Q: The target is a glyoxalase/extradiol ring-cleavage dioxygenase, with this sequence: MRPFHLALPCANLQETRAFYTNVLGCKVGREDETWVDLDLFGHQLVFHYCGGAVLEQYFNPVDKHQVPMPHFGVILKPQQFDELAARLRGNVNFVIEPCRRFKGTPGEQDTMFFHDNNGYALEFKAFEDDRFIFEPFVD

The starting minibinder is: SEFTLEEVSAMAKVRGFLAQQEMQGYEGVTGEDMAKMERLRVLAERLANRAALTEEEMAQIAAEMDRILAQLQ

Modelled complex:
Amino acid sequence: MRPFHLALPCANLQETRAFYTNVLGCKVGREDETWVDLDLFGHQLVFHYCGGAVLEQYFNPVDKHQVPMPHFGVILKPQQFDELAARLRGNVNFVIEPCRRFKGTPGEQDTMFFHDNNGYALEFKAFEDDRFIFEPFVD
Amino acid sequence: SEFTLEEVSAMAKVRGFLAQQEMQGYEGVTGEDMAKMERLRVLAERLANRAALTEEEMAQIAAEMDRILAQLQ
């Protein structure tokens, strides 16, 4: 699998660097006065300071929740999800606390949703069976 | 990073909480709660612009942010 690449503007470069390293546990790649590369579970996430501008946030009703848009994250292995969830408890504001959904179905998964320091929404997921990341739920 | 875990965590929790309240149109929020939220906004701004703060002041601000946030939850 080849890494995904995402670049976003940030409100404060040093604060953003600290959130992703100290709170999420990411390693820094390259960095400069106005940008930083982060290793987000093997994917390249880059933040640029662009005068303090950040992307506008929206809501999209999904099921019975108001889901923030845009949002991004990684589908993790279950153990990685559990380790990250334990690291995040008490350290972020969760929109959706780590929970198991769709128990007993092909779509059984763990999910959590929280904001970073910029107000960007992150969602991490882990499937019980990775086949159902893309495969339809048969029946 | 110049921020401790406690400091960046406090800022992130406060900013996420305030963003969520704004998106909900401050539903169910009293005038007293609004004052606490404005206090949190000021403290997060001070901590983020830390050039004039000592390490002790930064730690005290972060702890105060956690205390006020706990009162709102």
């Amino acid at each position: 699998m080849r890494p995904f690449h995402l670049a976003l503007p940030c409100a404060n470069l040093q604060e953003t660097r600290a959130f992703y390293t100290n709170v999420l546990g990411c390693k820094v790649g390259r960095e400069d006065e106005t940008w930083v590369d982060l290793d987000l579970f093997g994917h390249q996430l880059v933040f640029h300071y662009c005068g303090g501008a950040v992307l506008e946030q929206y809501f999209n009703p999904v099921d019975k929740h108001q889901v923030p848009m845009p949002h991004f994250g990684v589908i993790l292995k279950p153990q990685q999800f559990d380790e990250l969830a334990a690291r995040l408890r008490g350290n972020v504001n969760f929109v959706i606390e780590p929970c198991r959904r769709f128990k007993g179905t092909p779509g059984e998964q763990d999910t959590m949703f929280f904001h970073d320091n910029n107000g960007y929404a992150l969602e991490f997921k882990a499937f019980e069976d990775d086949r159902f990341i893309f495969e339809p739920f048969v029946d | 990073s110049e921020f401790t875990l406690e400091e960046v965590s406090a800022m992130a929790k406060v900013r996420g909480f305030l963003a969520q309240q704004e998106m909900q149109g401050y539903e169910g929020v009293t005038g007293e709660d609004m004052a606490k939220m404005e206090r949190l906004r000021v403290l997060a701004e001070r901590l983020a612009n830390r050039a004039a703060l000592t390490e002790e002041e930064m730690a005290q601000i972060a702890a105060e942010m956690d205390r006020i946030l706990a009162q709102l939850q």

A: Every structure and every effect on binding discussed here is predicted by computation, not measured.

Q: What does V8I, in the binder's first helix, do?

A: It leaves predicted affinity about the same, so the starting design remains the running best. Valine rests against the target's A18 and F19, and isoleucine also reaches E15 and V23. The extra carbon apparently fits without adding anything useful.

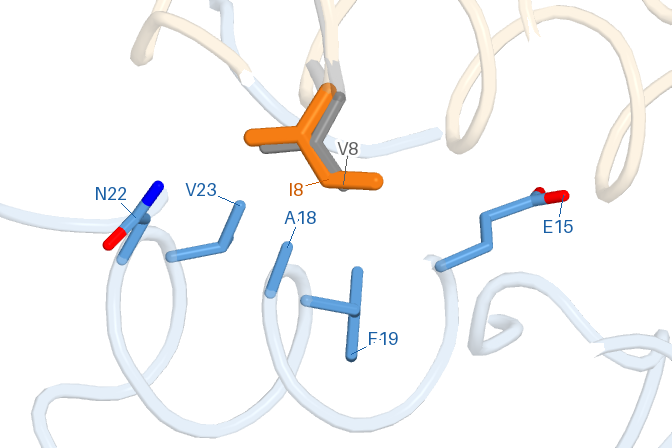
V8I near target E15, A18, F19 and V23, with the old side chain in gray, the new one in orange and target residues in blue. Throughout, dashed lines are the polar contacts of just the one model drawn; some don't hold up in repeat predictions, and the text doesn't count them.

Q: And A48G, in the second helix?

A: The variant ranks about level and is not kept. Alanine only grazes target N12 and E15, and glycine grazes just N12. Binder R15 also loses its contact with target N117, at no evident cost.

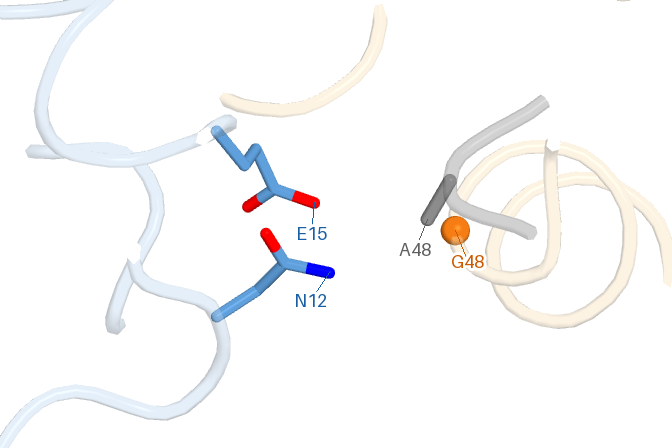
A48G beside target N12 and E15.

Q: How does K13R, in the first helix, fare?

A: Predicted affinity increases, and this becomes the running best. Like lysine, arginine hydrogen-bonds to the backbone of target G90 and lies against N91 and V92, so its own contacts do not explain the gain. Elsewhere, binder V8 now meets target V23 and binder S9 bonds to the G90 backbone, which may reflect a better-seated helix.

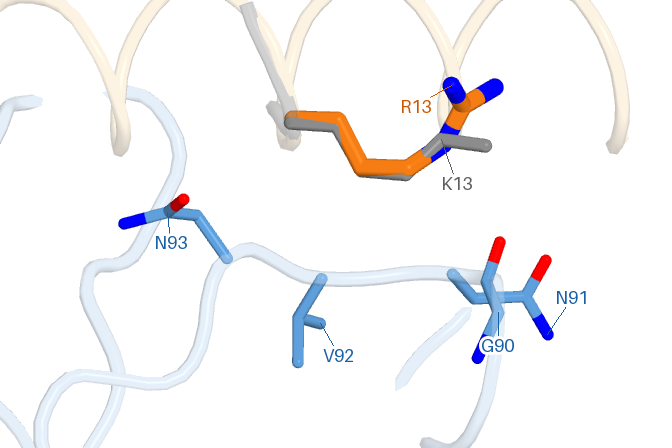
K13R with target G90, N91, V92 and N93.

Q: With R13 in place, what about L5V, early in that helix?

A: It is computed to be strongly unfavorable. Both side chains touch target N22, but binder S9 loses its hydrogen bonds to the backbone of target G90 and N91, and binder G16 loses its backbone bond to target N93. The shorter, beta-branched valine may change how the helix sits against that loop.

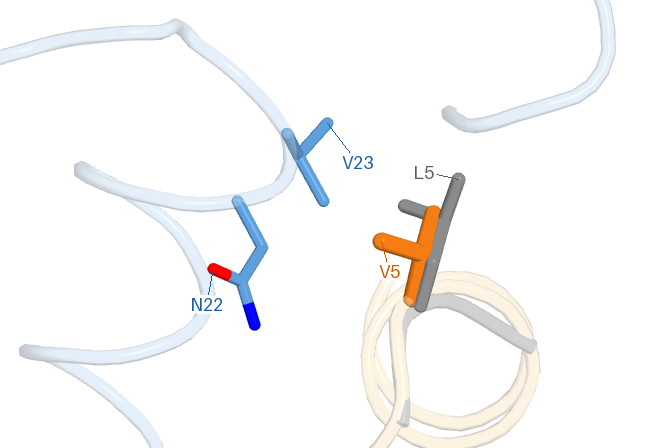
L5V next to target N22 and V23.

Q: What happens with R15Q, further along the helix?

A: Predicted affinity decreases sharply. Arginine forms a salt bridge with target E15 and packs against both E15 and N117, whereas neutral glutamine contacts G119 instead. Binder F3 also loses its hold on target A18 and N22. New contacts appear elsewhere, but they seem unable to replace the charge pair.

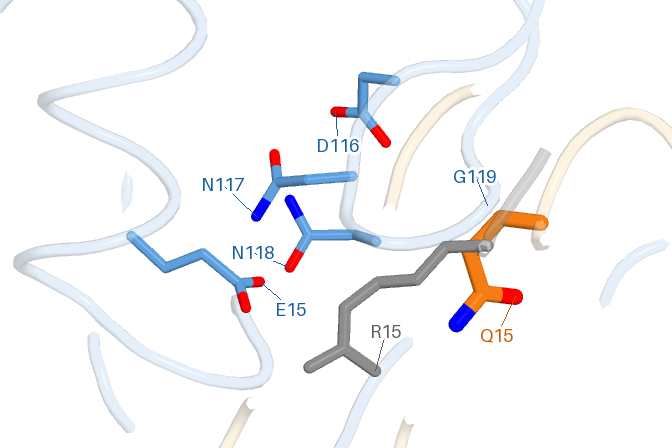
R15Q among target E15, N117 and G119.

Q: Does F17Y, also in the first helix, change anything?

A: The ranking hardly moves, and phenylalanine stays. Either ring only brushes target N93, so the added hydroxyl seems to find no useful partner.

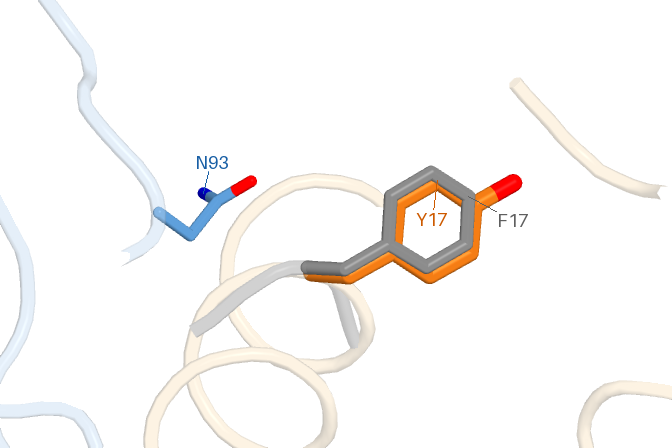
F17Y beside target N93.

Q: What about R50P, in the loop after the second helix?

A: This variant ranks better and becomes the running best, carrying K13R with it. Neither residue at position 50 makes a lasting contact with the target, but hydrogen bonds appear from binder N49 to target N12 and from binder S1 to target N22. Proline restricts the backbone and may hold its neighbor N49 in a useful position.

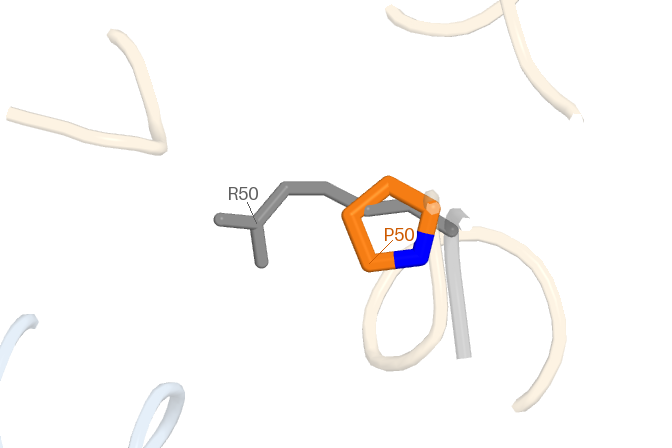
R50P, with no target residue close enough to be drawn.

Q: How about F3D, in the binder's opening loop?

A: It ranks far worse. Phenylalanine lies on Q14 and A18 of a target helix, while aspartate finds no stable contact. Binder S1 and A48 lose their hydrogen bonds to target N22 and N12, and binder V8 leaves target F19. The ring probably anchors this end of the binder in a way a small, charged group cannot.

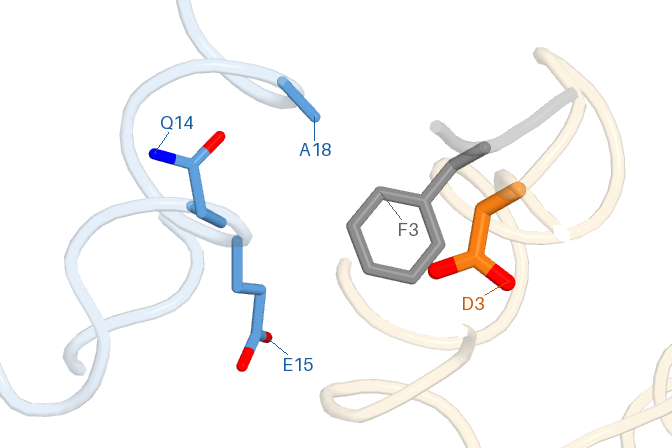
F3D with target Q14, E15 and A18.

Q: What does R13N give?

A: A far worse ranking, and the binder can no longer be placed on the target with confidence, so the new contacts are unknown. Asparagine may be too short to reach the backbone of target G90 while lying along N91 and V92, as arginine and lysine do.

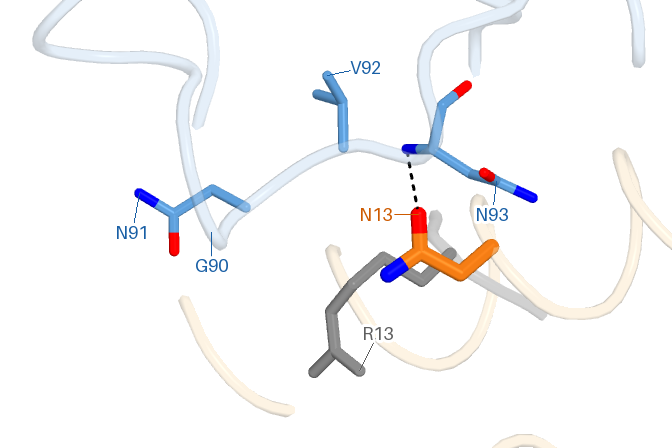
R13N near target G90, N91, V92 and N93.

Q: And Q24Y, late in the first helix?

A: It is computed to be roughly neutral and is not carried forward. Glutamine skims target F59, whereas tyrosine settles against F59 and Q66. More contact at this edge does not translate into higher predicted affinity.

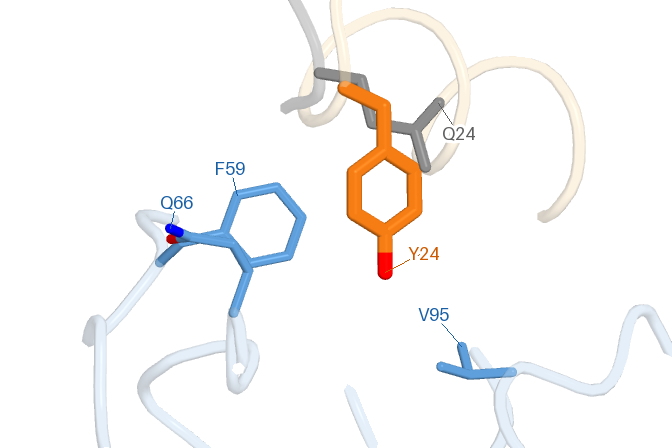
Q24Y alongside target F59, Q66 and V95.

Q: What is the effect of M11K, in the same helix?

A: A large decrease in predicted affinity. Methionine packs against target E15; lysine keeps that contact, adds a salt bridge to it and touches N117. However, binder R15 stops packing against E15, and binder S1 and V8 lose contact with target N22 and V23. Lysine may compete with R15 for the same glutamate, crowding positive charges together.

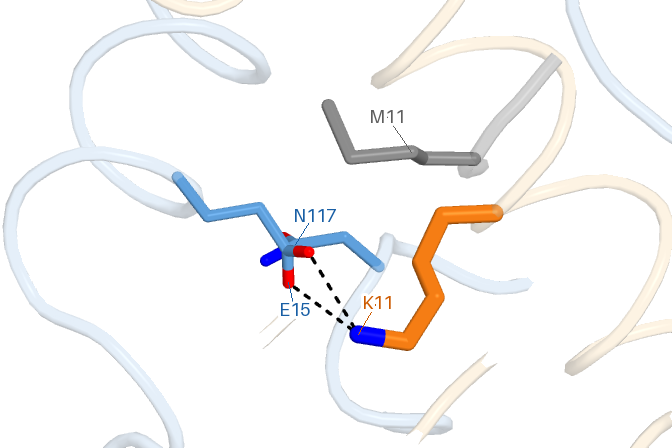
M11K with target E15 and N117.

Q: How does V8A compare with the running best?

A: The substitution is computed to be favorable and joins K13R and R50P. Valine touches target A18, F19 and V23, while alanine touches only A18, so added contact is not the explanation. Alanine favors helix formation more than beta-branched valine or isoleucine, which could account for both variants at this position.

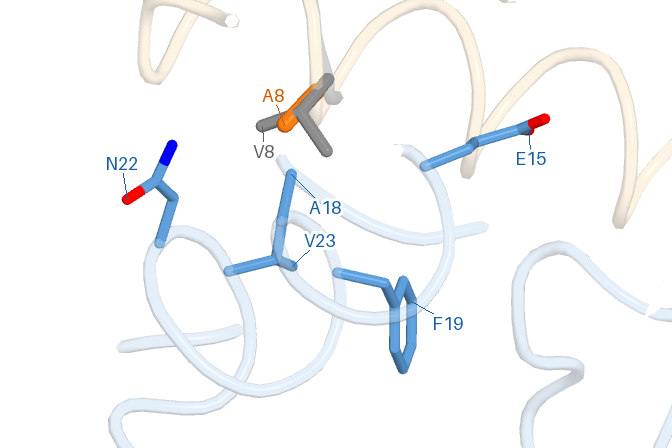
V8A facing target A18, F19 and V23.

Q: What does F17Y do now that the binder has A8?

A: Predicted affinity is again essentially unchanged, and the substitution is left out. Both rings still make only glancing contact with target N93.

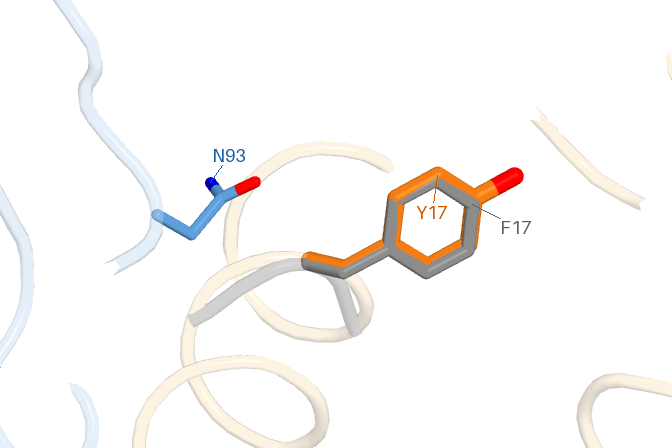
F17Y near target N93.

Q: And E2T, in the opening loop?

A: It ranks alongside the running best, which stays as it is. Glutamate rests on target Q14, which threonine scarcely reaches. Binder A19 also loses contact with target H115, and binder N49 its bond to target N12, suggesting that these interactions are dispensable here.

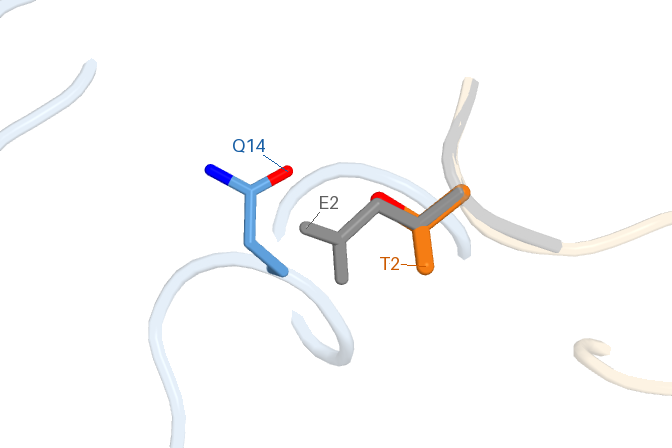
E2T beside target Q14.

Q: What comes of M11Y?

A: It is computed to be highly unfavorable, with no reliable placement of the binder. A rigid ring may not fit where flexible methionine lies against target E15, although there are no dependable new contacts to confirm that.

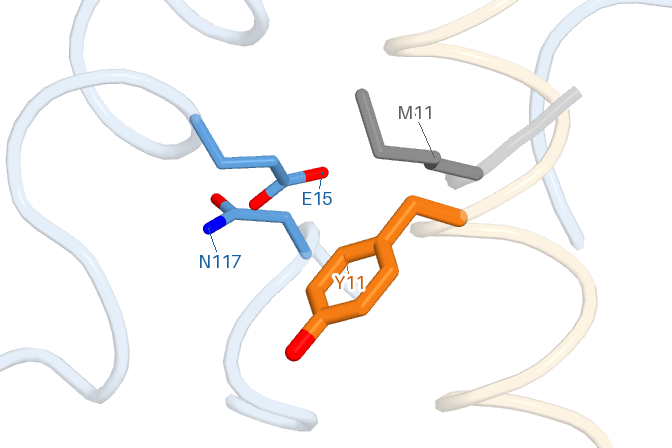
M11Y next to target E15 and N117.

Q: How does R13M do?

A: Predicted affinity decreases. Methionine preserves the packing against target N91 and V92, but its side chain cannot donate the hydrogen bond to the G90 backbone. Binder S1 also loses its bond to target N22. Together with R13N, this suggests that the position needs both length and a donor at the tip.

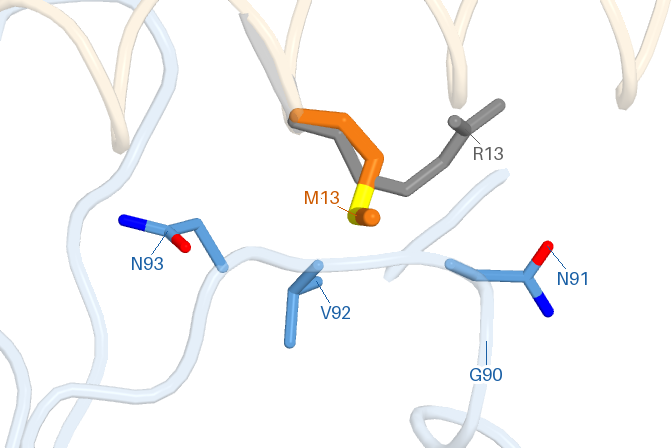
R13M with target G90, N91, V92 and N93.

Q: What about F17M?

A: There is no appreciable change in rank, so phenylalanine is retained. Methionine makes the same marginal contact with target N93, and binder N49 loses its bond to target N12. An aromatic ring seems optional at this position.

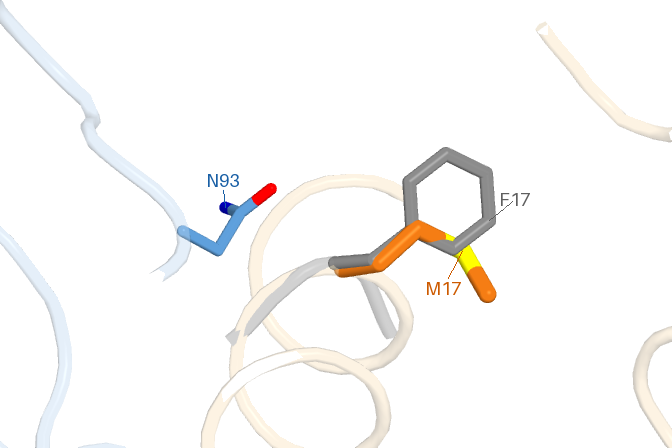
F17M alongside target N93.

Q: And A12L, in the middle of the first helix?

A: The variant ranks much worse. Alanine sits against target F19; leucine also reaches V92, D116 and N117, and the binder shifts. Binder R13 trades its bond to target G90 for contacts with N93, while binder R15 and S1 lose target N117 and N22. The larger side chain probably wedges the helix out of position.

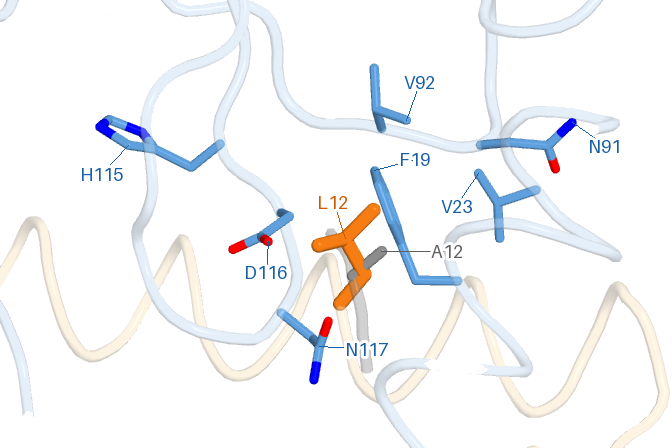
A12L among target F19, V92, D116 and N117.

Q: What does L5E do?

A: Predicted affinity decreases steeply. In the running best, leucine covers target N22 and V23, but glutamate hardly meets N22, and binder N49 loses its bond to target N12. A charge likely suits this partly nonpolar patch poorly, and L5V suggests that shape matters too.

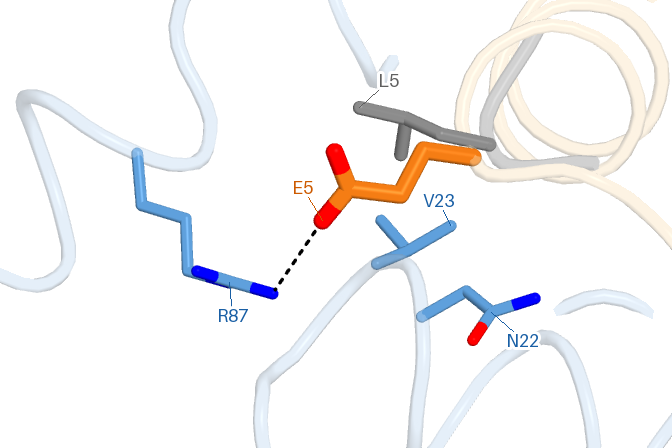
L5E near target N22, V23 and R87.

Q: Which design is best overall?

A: The one carrying V8A, K13R and R50P. It ranks far better than the start, and its interface is predicted with confidence. Its sequence is: SEFTLEEASAMARVRGFLAQQEMQGYEGVTGEDMAKMERLRVLAERLANPAALTEEEMAQIAAEMDRILAQLQ

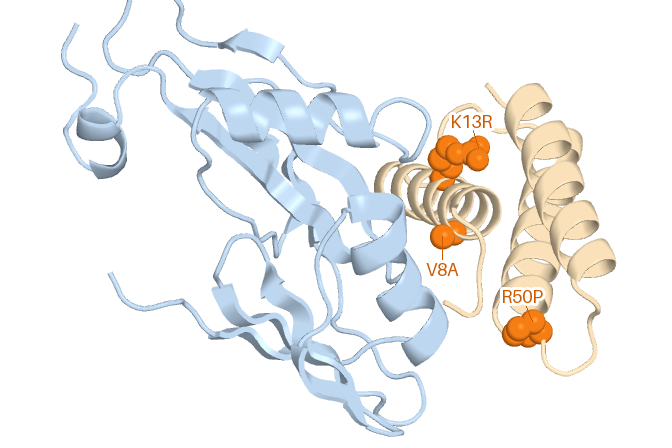
The final complex, with the target in pale blue, the binder in pale orange and the side chains changed by V8A, K13R and R50P as orange spheres.

Q: So what does this target want from a binder?

A: The predictions favor an interface carried by the binder's opening loop and first helix. Against the target helix spanning Q14 to V23, they favor phenylalanine at binder position 3, leucine at 5, methionine at 11 and small alanines at 8 and 12. They also favor arginine at 15 to pair with target E15, and arginine at 13 to bond to the backbone of target G90, with binder S9 bonding to target N91 nearby. Proline at 50 appears to help indirectly, while positions 2, 17, 24 and 48 tolerate the substitutions tried without benefiting.

The predictions disfavor acidic residues at 3 and 5, valine at 5, lysine or tyrosine at 11, bulk at 12, a short or nonpolar side chain at 13, and loss of the positive charge at 15. Extra contacts are best avoided when they appear to displace the ones that seat the helix.